# Minibinder variants against RsbS

The target was RsbS, a negative regulator of sigma-B from Gammaproteobacteria.

Target sequence: MEQAIPINRLKQALIVSFQVDLSLSLLATFEMTLLSRLSEEGIKGVLIDLSGLKTCGCDELMGLLALAKAVEMMGRHCVFVGLRPGLVMGMLDVGMDTSEMVSVASLEQGMELL

Starting binder sequence: MMFLKFLRDMLKAIKNGETEVEDMDNPKGGKQVELEEEVEAESDGSKEDFDKKYKEKFGERLEKLIKELEKEEAARKANN

In silico complex, binder last:
Amino acid sequence: MEQAIPINRLKQALIVSFQVDLSLSLLATFEMTLLSRLSEEGIKGVLIDLSGLKTCGCDELMGLLALAKAVEMMGRHCVFVGLRPGLVMGMLDVGMDTSEMVSVASLEQGMELL
Amino acid sequence: MMFLKFLRDMLKAIKNGETEVEDMDNPKGGKQVELEEEVEAESDGSKEDFDKKYKEKFGERLEKLIKELEKEEAARKANN
């Protein structure tokens, strides 16, 4: 059974929370669903809430960055919310390209960017 | 730029004790495991000493990485 990642809408934003172990296959399936939802009228972007994500592999983190790039290529904003220090350290330790990453501490801050 | 600000705010929060540093059950990067092992070897075995030293070493490593990113940003800006 696919463990779907719910996509909720609040005003001009889609809100996504990753609360489970993240796999590349889950990300690929989710990406297709997300990009379809970004076509909804009035949607300016997506806030990806990572505050509940305590563990994540380096490949999966790179997958999240690729997802953000896909969203931006569609002309929408992708904002990461609540990224934990341990995941940040892991990303920096392996030299991920974070230069275009948009990250904020709270959903409220993310909404303000849309 | 924006990510650097986020990192600086995170480092400040860690140094001020305003946020918790990731615990032992976040084993996704080899270097995070190495940090835990390094602190464990230096610790007196108590949870309190481990947590204190882990936070200190985490902050030091994060600060070094932030400085590396700042140098890259400065180099990029100078070339544009």

All structures and changes in binding were computed, and none was measured.

1. Asp25→Lys and Leu65→Lys together made the binder's predicted binding far stronger. In helix 3, Leu65 had rested against target Met89 and Leu92. Lysine kept those contacts, as its long hydrocarbon stem allows, and added a salt bridge to target Asp93. Loop residue Lys25 only grazed the target, but nearby binder Asp23 gained a salt bridge to target Arg84 and a backbone hydrogen bond to Gly86, while binder Asn26 bonded to the backbone of target Cys56. Either mutation may have driven the gain, and both entered the baseline.

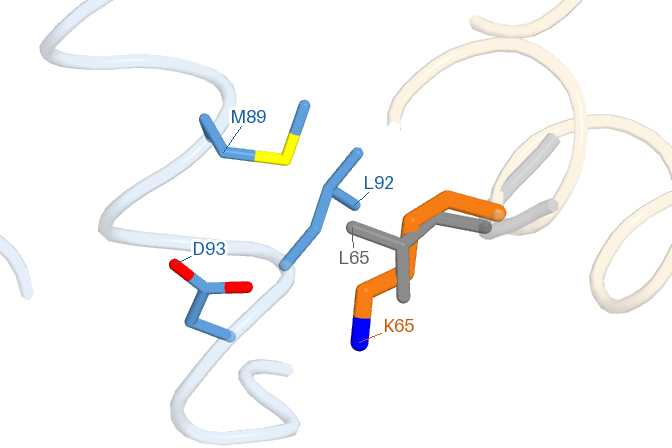
Leu65→Lys beside target Met89, Leu92 and Asp93, with the old side chain gray, the new one orange and target residues blue. These views use one predicted model apiece and draw its polar contacts as dashes; the description keeps to bonds found in a majority of the models.

2. With Phe3→Ser and Thr19→Leu, the design ranked lower than the baseline. The Phe3 ring in helix 1 had lain against target Thr98, Met101 and Ser103, whereas the small, polar serine found no lasting partner. Binder loop position 19 only brushed target Pro85 with either side chain, so the missing ring seemed the likelier cause. Neither mutation was kept.

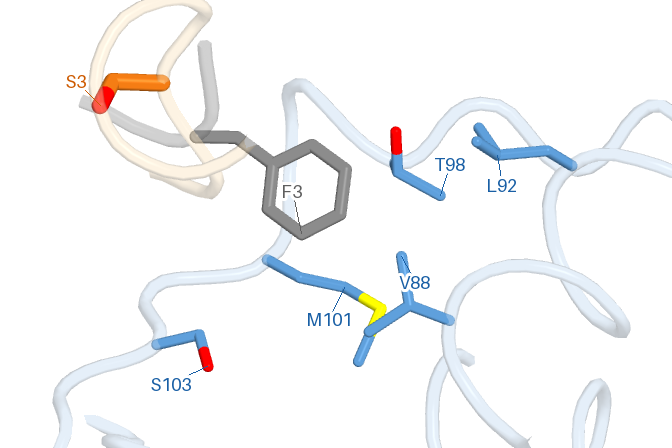
Phe3→Ser with target Thr98, Met101 and Ser103.

3. Phe6→Gln and Leu62→Met came out behind in the prediction and were dropped. Gln6 in helix 1 stayed against target Ser103 and Val104 and added a hydrogen bond to Ser103. Met62 in helix 3 met target Met89, as leucine had. The new polar bond may have been poor compensation for an aromatic surface, although the more flexible methionine could also have contributed.

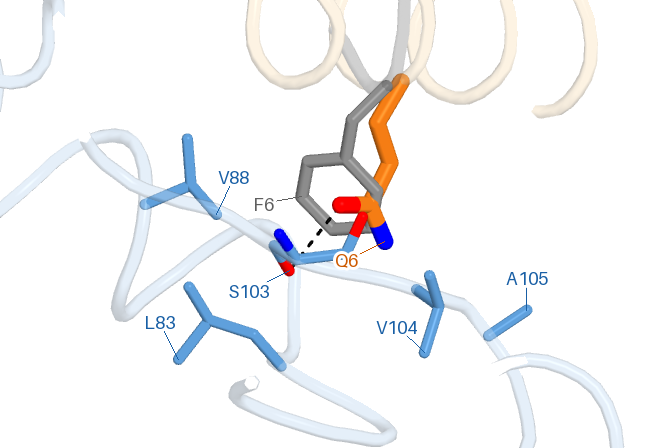
Phe6→Gln near target Leu83, Ser103 and Val104.

4. The variant with Asn26→Tyr and Phe58→Tyr was inferior by the score, so the baseline stood. In the binder loop, Tyr26 reached target Gly90 and still bonded to the Cys56 backbone, but lacked asparagine's hydrogen bond to Thr55. Tyr58 in helix 3 gained a hydrogen bond to the backbone of target Pro85 and lost touch with Gly86. Binder Gln32 also lost its bond to target Gly86, suggesting that the added bulk disturbed the local fit.

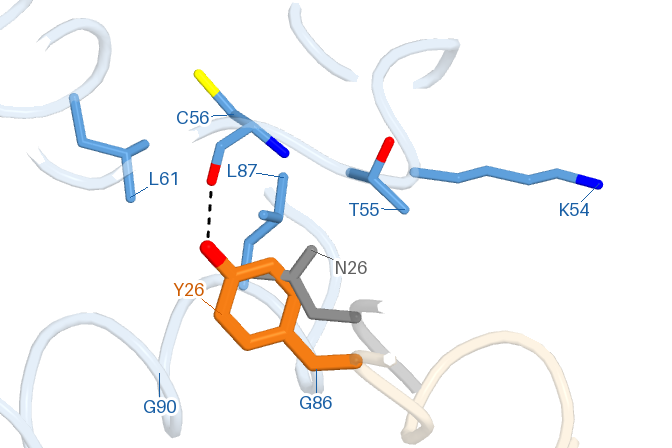
Asn26→Tyr among target Thr55, Cys56, Gly86, Leu87 and Gly90.

5. Met1→Ser and Gly30→Glu ranked higher and were carried forward. At the binder's N-terminus, serine gave up methionine's contact with target Ser99, and loop position 30 had no persistent target partner before or after. The contacts did not explain the improvement.

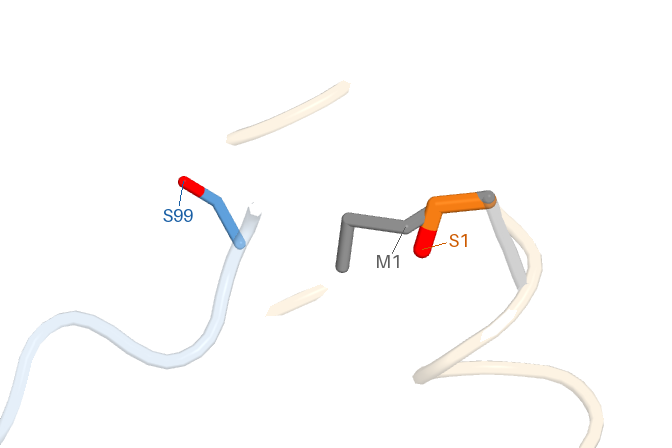
Met1→Ser beside target Ser99.

6. After Asp23→Lys and Lys25→His, predicted binding was far weaker, and the pair was discarded. Reversing the charge at binder loop position 23 removed the salt bridge to target Arg84, and that position's backbone bond to Gly86 went too. The binder shifted, with His25 hydrogen bonding to target Cys56 and Gly86 while binder Asn26 lost its hydrogen bonds. A positive side chain probably suited the neighborhood of Arg84 poorly, though the effect of histidine could not be separated.

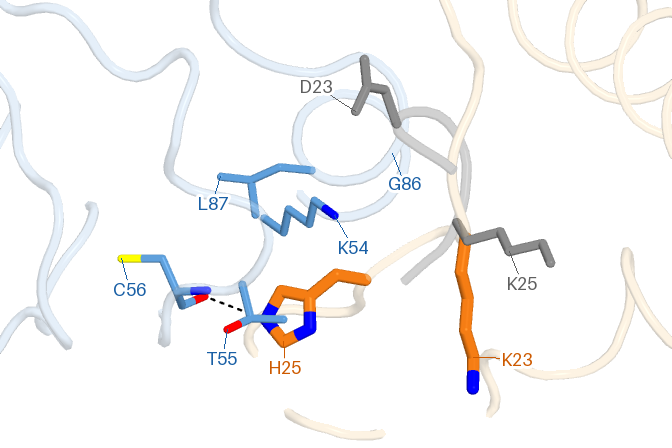
Lys25→His and Asp23→Lys near target Thr55, Cys56, Gly86 and Leu87, with the old binder overlaid on the new pose.

7. Asn26→Asp and Gln32→Glu, each an amide replaced by an acid, ranked lower and were not retained. Binder Asp26 still hydrogen bonded to target Thr55 but no longer to the Cys56 backbone, perhaps because a carboxylate cannot donate a hydrogen bond as an amide can. In helix 2, Glu32 lost glutamine's bond to the target Gly86 backbone and its contact with Met89.

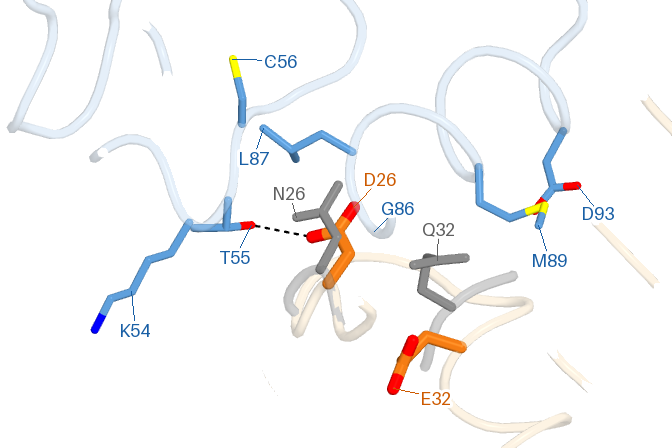
Asn26→Asp and Gln32→Glu with target Thr55, Cys56, Gly86 and Met89.

8. Asp23→Thr and Gln32→Arg left the design far behind the baseline in the prediction, and neither was kept. The new residues made no steady target contact, forfeiting the salt bridge to Arg84 and the hydrogen bonds to Gly86. The binder moved, and its Asn26 let go of target Thr55 and Cys56. Binder Glu22 paired with target Arg84 instead, which apparently could not replace the earlier arrangement of the loop.

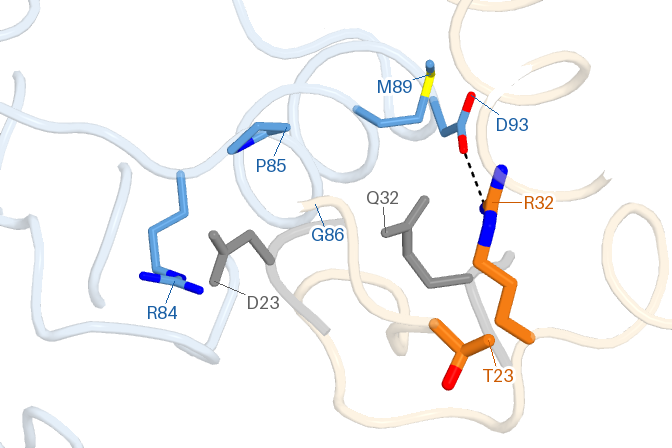
Gln32→Arg and Asp23→Thr with target Arg84, Gly86 and Met89.

9. Combining Met24→His with Asn26→Thr gave much weaker predicted binding, and the baseline stayed. Binder Met24 had only skimmed target Pro85 and Gly86, and histidine held no contact. Thr26 lacked asparagine's hydrogen bonds to target Thr55 and Cys56, and binder Asp23 and Lys28 lost their backbone bonds to the target as well. Threonine branches close to the backbone and may have reshaped the loop, but histidine could have shared the blame.

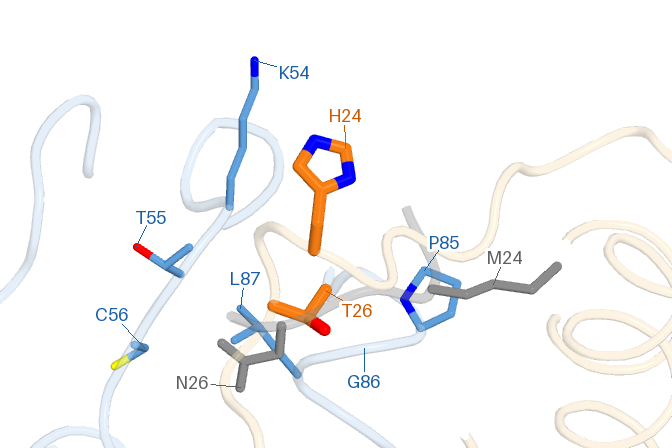
Asn26→Thr and Met24→His near target Thr55, Cys56, Pro85 and Gly86.

10. Met24→Leu and Gln32→Glu ranked about level with the baseline and were not adopted. Loop residue Leu24 settled more firmly against target Pro85, and binder Lys28 gained a salt bridge to target Asp21, while Glu32 again lost glutamine's contacts. Either those contacts mattered little, which would point to Asp26 as the problem in trial 7, or the gains offset them.

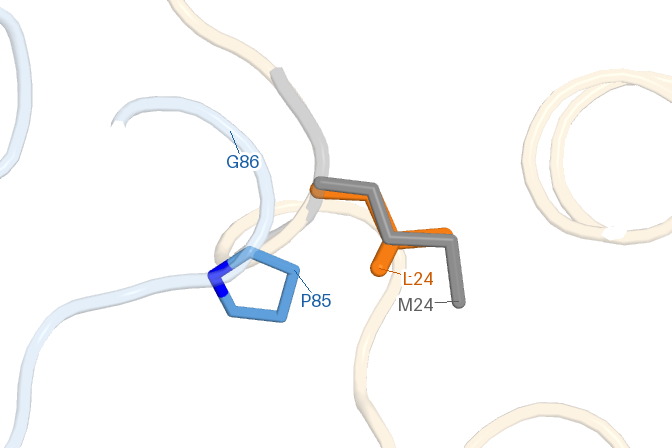
Met24→Leu beside target Pro85 and Gly86.

11. Phe3→Gln with Lys28→Tyr was inferior by the score and was set aside. Binder Gln3 hydrogen bonded to target Ser103 but lost the ring's packing across Thr98, Met101 and Ser103. In the loop, Tyr28 spread over a wider patch that included target Cys58, Leu61 and Val94, while binder Asn26 traded its bonds to target Thr55 and Cys56 for one to Asp93. The wider coverage seemingly did not repay the losses in helix 1 and the loop.

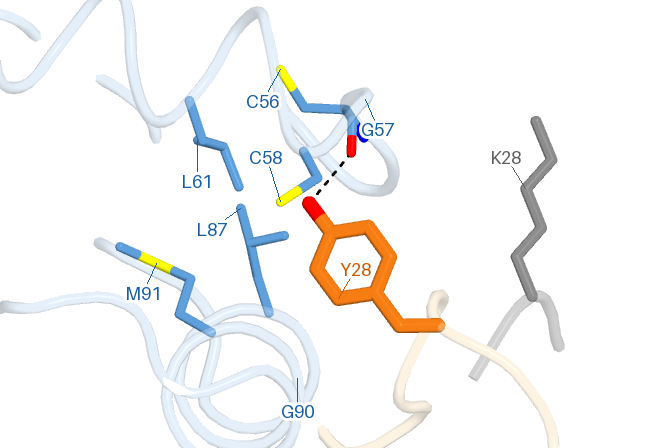
Lys28→Tyr among target Cys56, Gly57, Cys58, Leu61 and Gly90, with the old binder overlaid on the new pose.

12. Phe3→Asp and Asn26→Ile weakened predicted binding and were rejected. The short, charged Asp3 kept only a glancing contact with target Met101. Ile26, whose side chain cannot hydrogen bond, lay against target Met89 instead of Thr55 and Cys56, and binder Lys28 also came away from those residues. Either mutation could account for the decline.

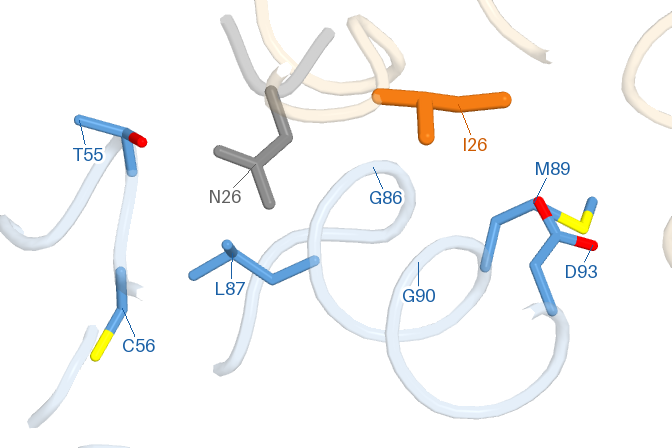
Asn26→Ile with target Thr55, Cys56, Gly86 and Met89.

13. The design carrying Leu7→Phe and Lys28→Ser ranked lower, leaving the baseline unchanged. In helix 1, Leu7 had scarcely reached target Val88 and Leu92. Phenylalanine pressed against Val88 and Thr98, but binder Phe3 lost target Ser103. Ser28 kept the backbone bond to target Thr55 and added a side-chain bond, while losing contact with Gly57. Crowding between the rings or reduced loop packing may have been responsible.

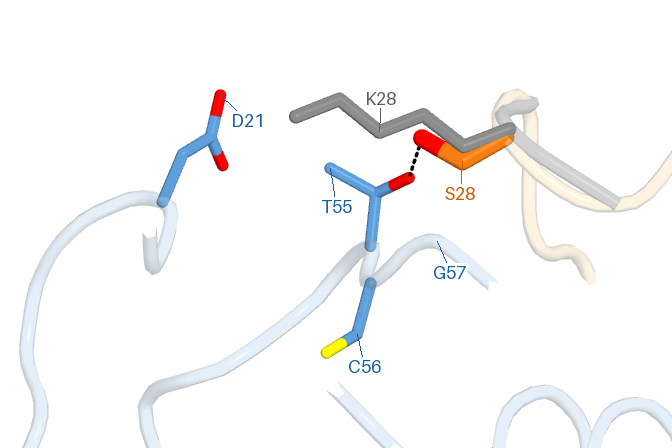
Lys28→Ser near target Asp21, Thr55, Cys56 and Gly57.

14. Met2→Pro and Lys28→Asn left predicted binding about the same and were not carried forward. At the start of helix 1, proline gave up methionine's contacts with target Val102 and Leu113. Asn28 only brushed target Thr55 and Cys56, and binder Asn26 lost its hydrogen bonds to them. The contacts did not explain why this cost so little, a caution against treating those bonds as essential.

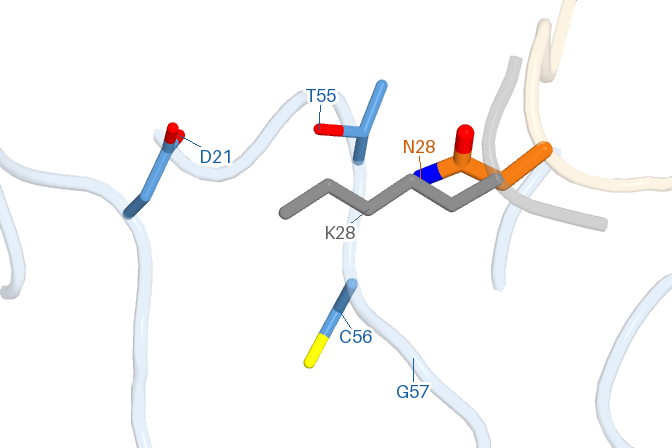
Lys28→Asn near target Asp21, Thr55, Cys56 and Gly57.

15. With Phe6→Ile and Asn26→Leu, the design came out behind in the prediction, and the baseline held. The smaller Ile6 touched target Ser103 but no longer Val104. Leu26 leaned on target Met89 and bonded to Thr55 through its own backbone, while binder Lys28 lost its bond to that residue. Shorter reach in helix 1 and removal of the loop's amide were both plausible causes.

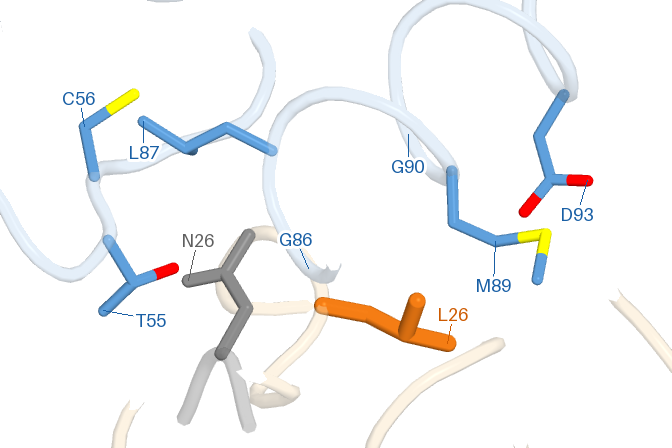
Asn26→Leu with target Thr55, Cys56, Gly86 and Met89.

16. Ala13→Gln and Asp51→Glu were superior by the score and joined the baseline. Neither binder position, in helices 1 and 3 respectively, had a lasting target contact before or after. Elsewhere, binder Pro27 met target Thr55, binder Lys28 formed a salt bridge with target Asp21, and binder Glu30 reached target Val94. Any benefit was presumably indirect. Glutamate generally suits a helix better than aspartate, but the trial did not isolate that effect.

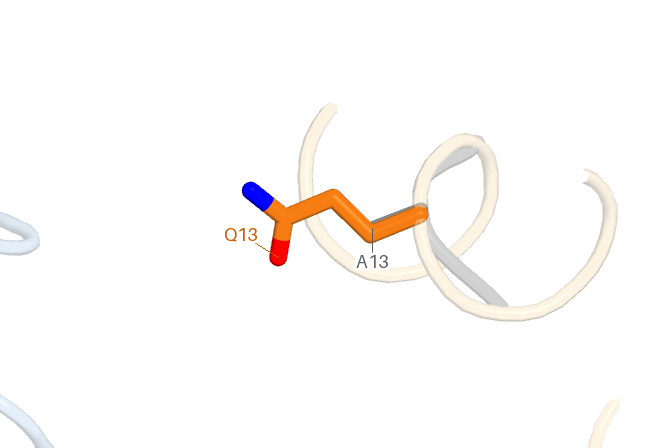
Ala13→Gln, with no target residue near enough to be drawn.

17. Pro27→Val and Lys31→Asn ranked far lower and were dropped. Binder Pro27 had rested on target Thr55, whereas valine lay against Leu87 and Gly90. Loop residue Asn31 kept lysine's contact with target Asp93 and added a hydrogen bond. Binder Asn26 exchanged its side-chain bonds for a backbone bond to target Cys56, and binder Lys28 lost its salt bridge to target Asp21. Proline's rigid ring may have held the loop in shape, although a cost from Asn31 could not be excluded.

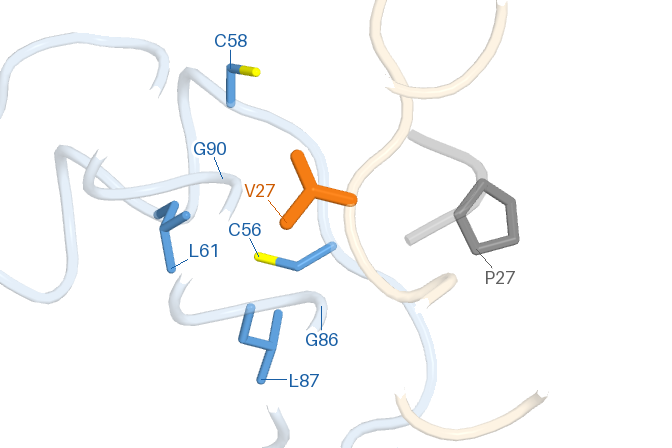
Pro27→Val near target Cys56, Leu87 and Gly90, with the old binder overlaid on the new pose.

The best design overall was that of trial 16, which ranked far higher than the start. It carried Met1→Ser, Ala13→Gln, Asp25→Lys, Gly30→Glu, Asp51→Glu and Leu65→Lys.

Final binder sequence: SMFLKFLRDMLKQIKNGETEVEDMKNPKGEKQVELEEEVEAESDGSKEDFEKKYKEKFGERLEKKIKELEKEEAARKANN

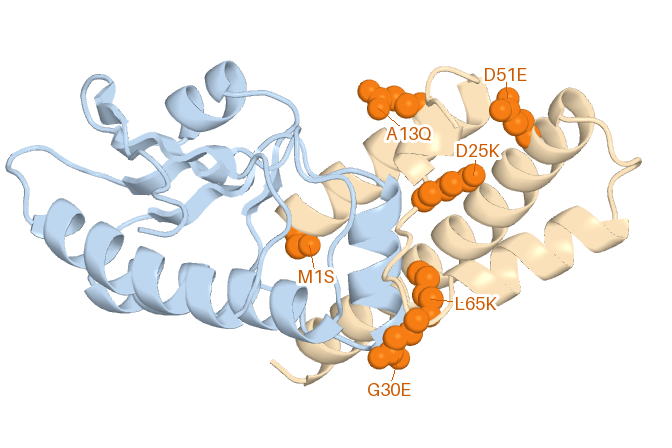
The final complex, with the target pale blue, the binder pale orange and side chains that differ from the start as orange spheres.

Against RsbS, the predictions favored nonpolar helix faces alongside a precisely placed polar loop. Because mutations came in pairs, the preference at each position remained an inference. In binder helix 1, aromatic rings were favored at Phe3, against target Thr98, Met101 and Ser103, and at Phe6, against target Ser103 and Val104. Binder Met10, Phe58 and Leu62 supplied nonpolar cover for target Pro85, Val88 and Met89. At binder position 65, a long positive side chain could both lie along target Leu92 and pair with Asp93.

In the binder loop, the predictions favored an acid at 23 facing target Arg84, asparagine at 26 beside target Thr55 and Cys56, and proline at 27. Binder Lys28 offered a salt bridge to target Asp21, and binder Lys31 lay against target Asp93. Binder positions 2, 24, 28 and 32 looked more forgiving, as each was changed in a variant that held level.

The changes to avoid were removal of the rings at binder positions 3 and 6 and replacement of binder Asp23, Asn26 or Pro27. Every variant with such a change ranked lower, even when it gained hydrogen bonds or wider packing elsewhere.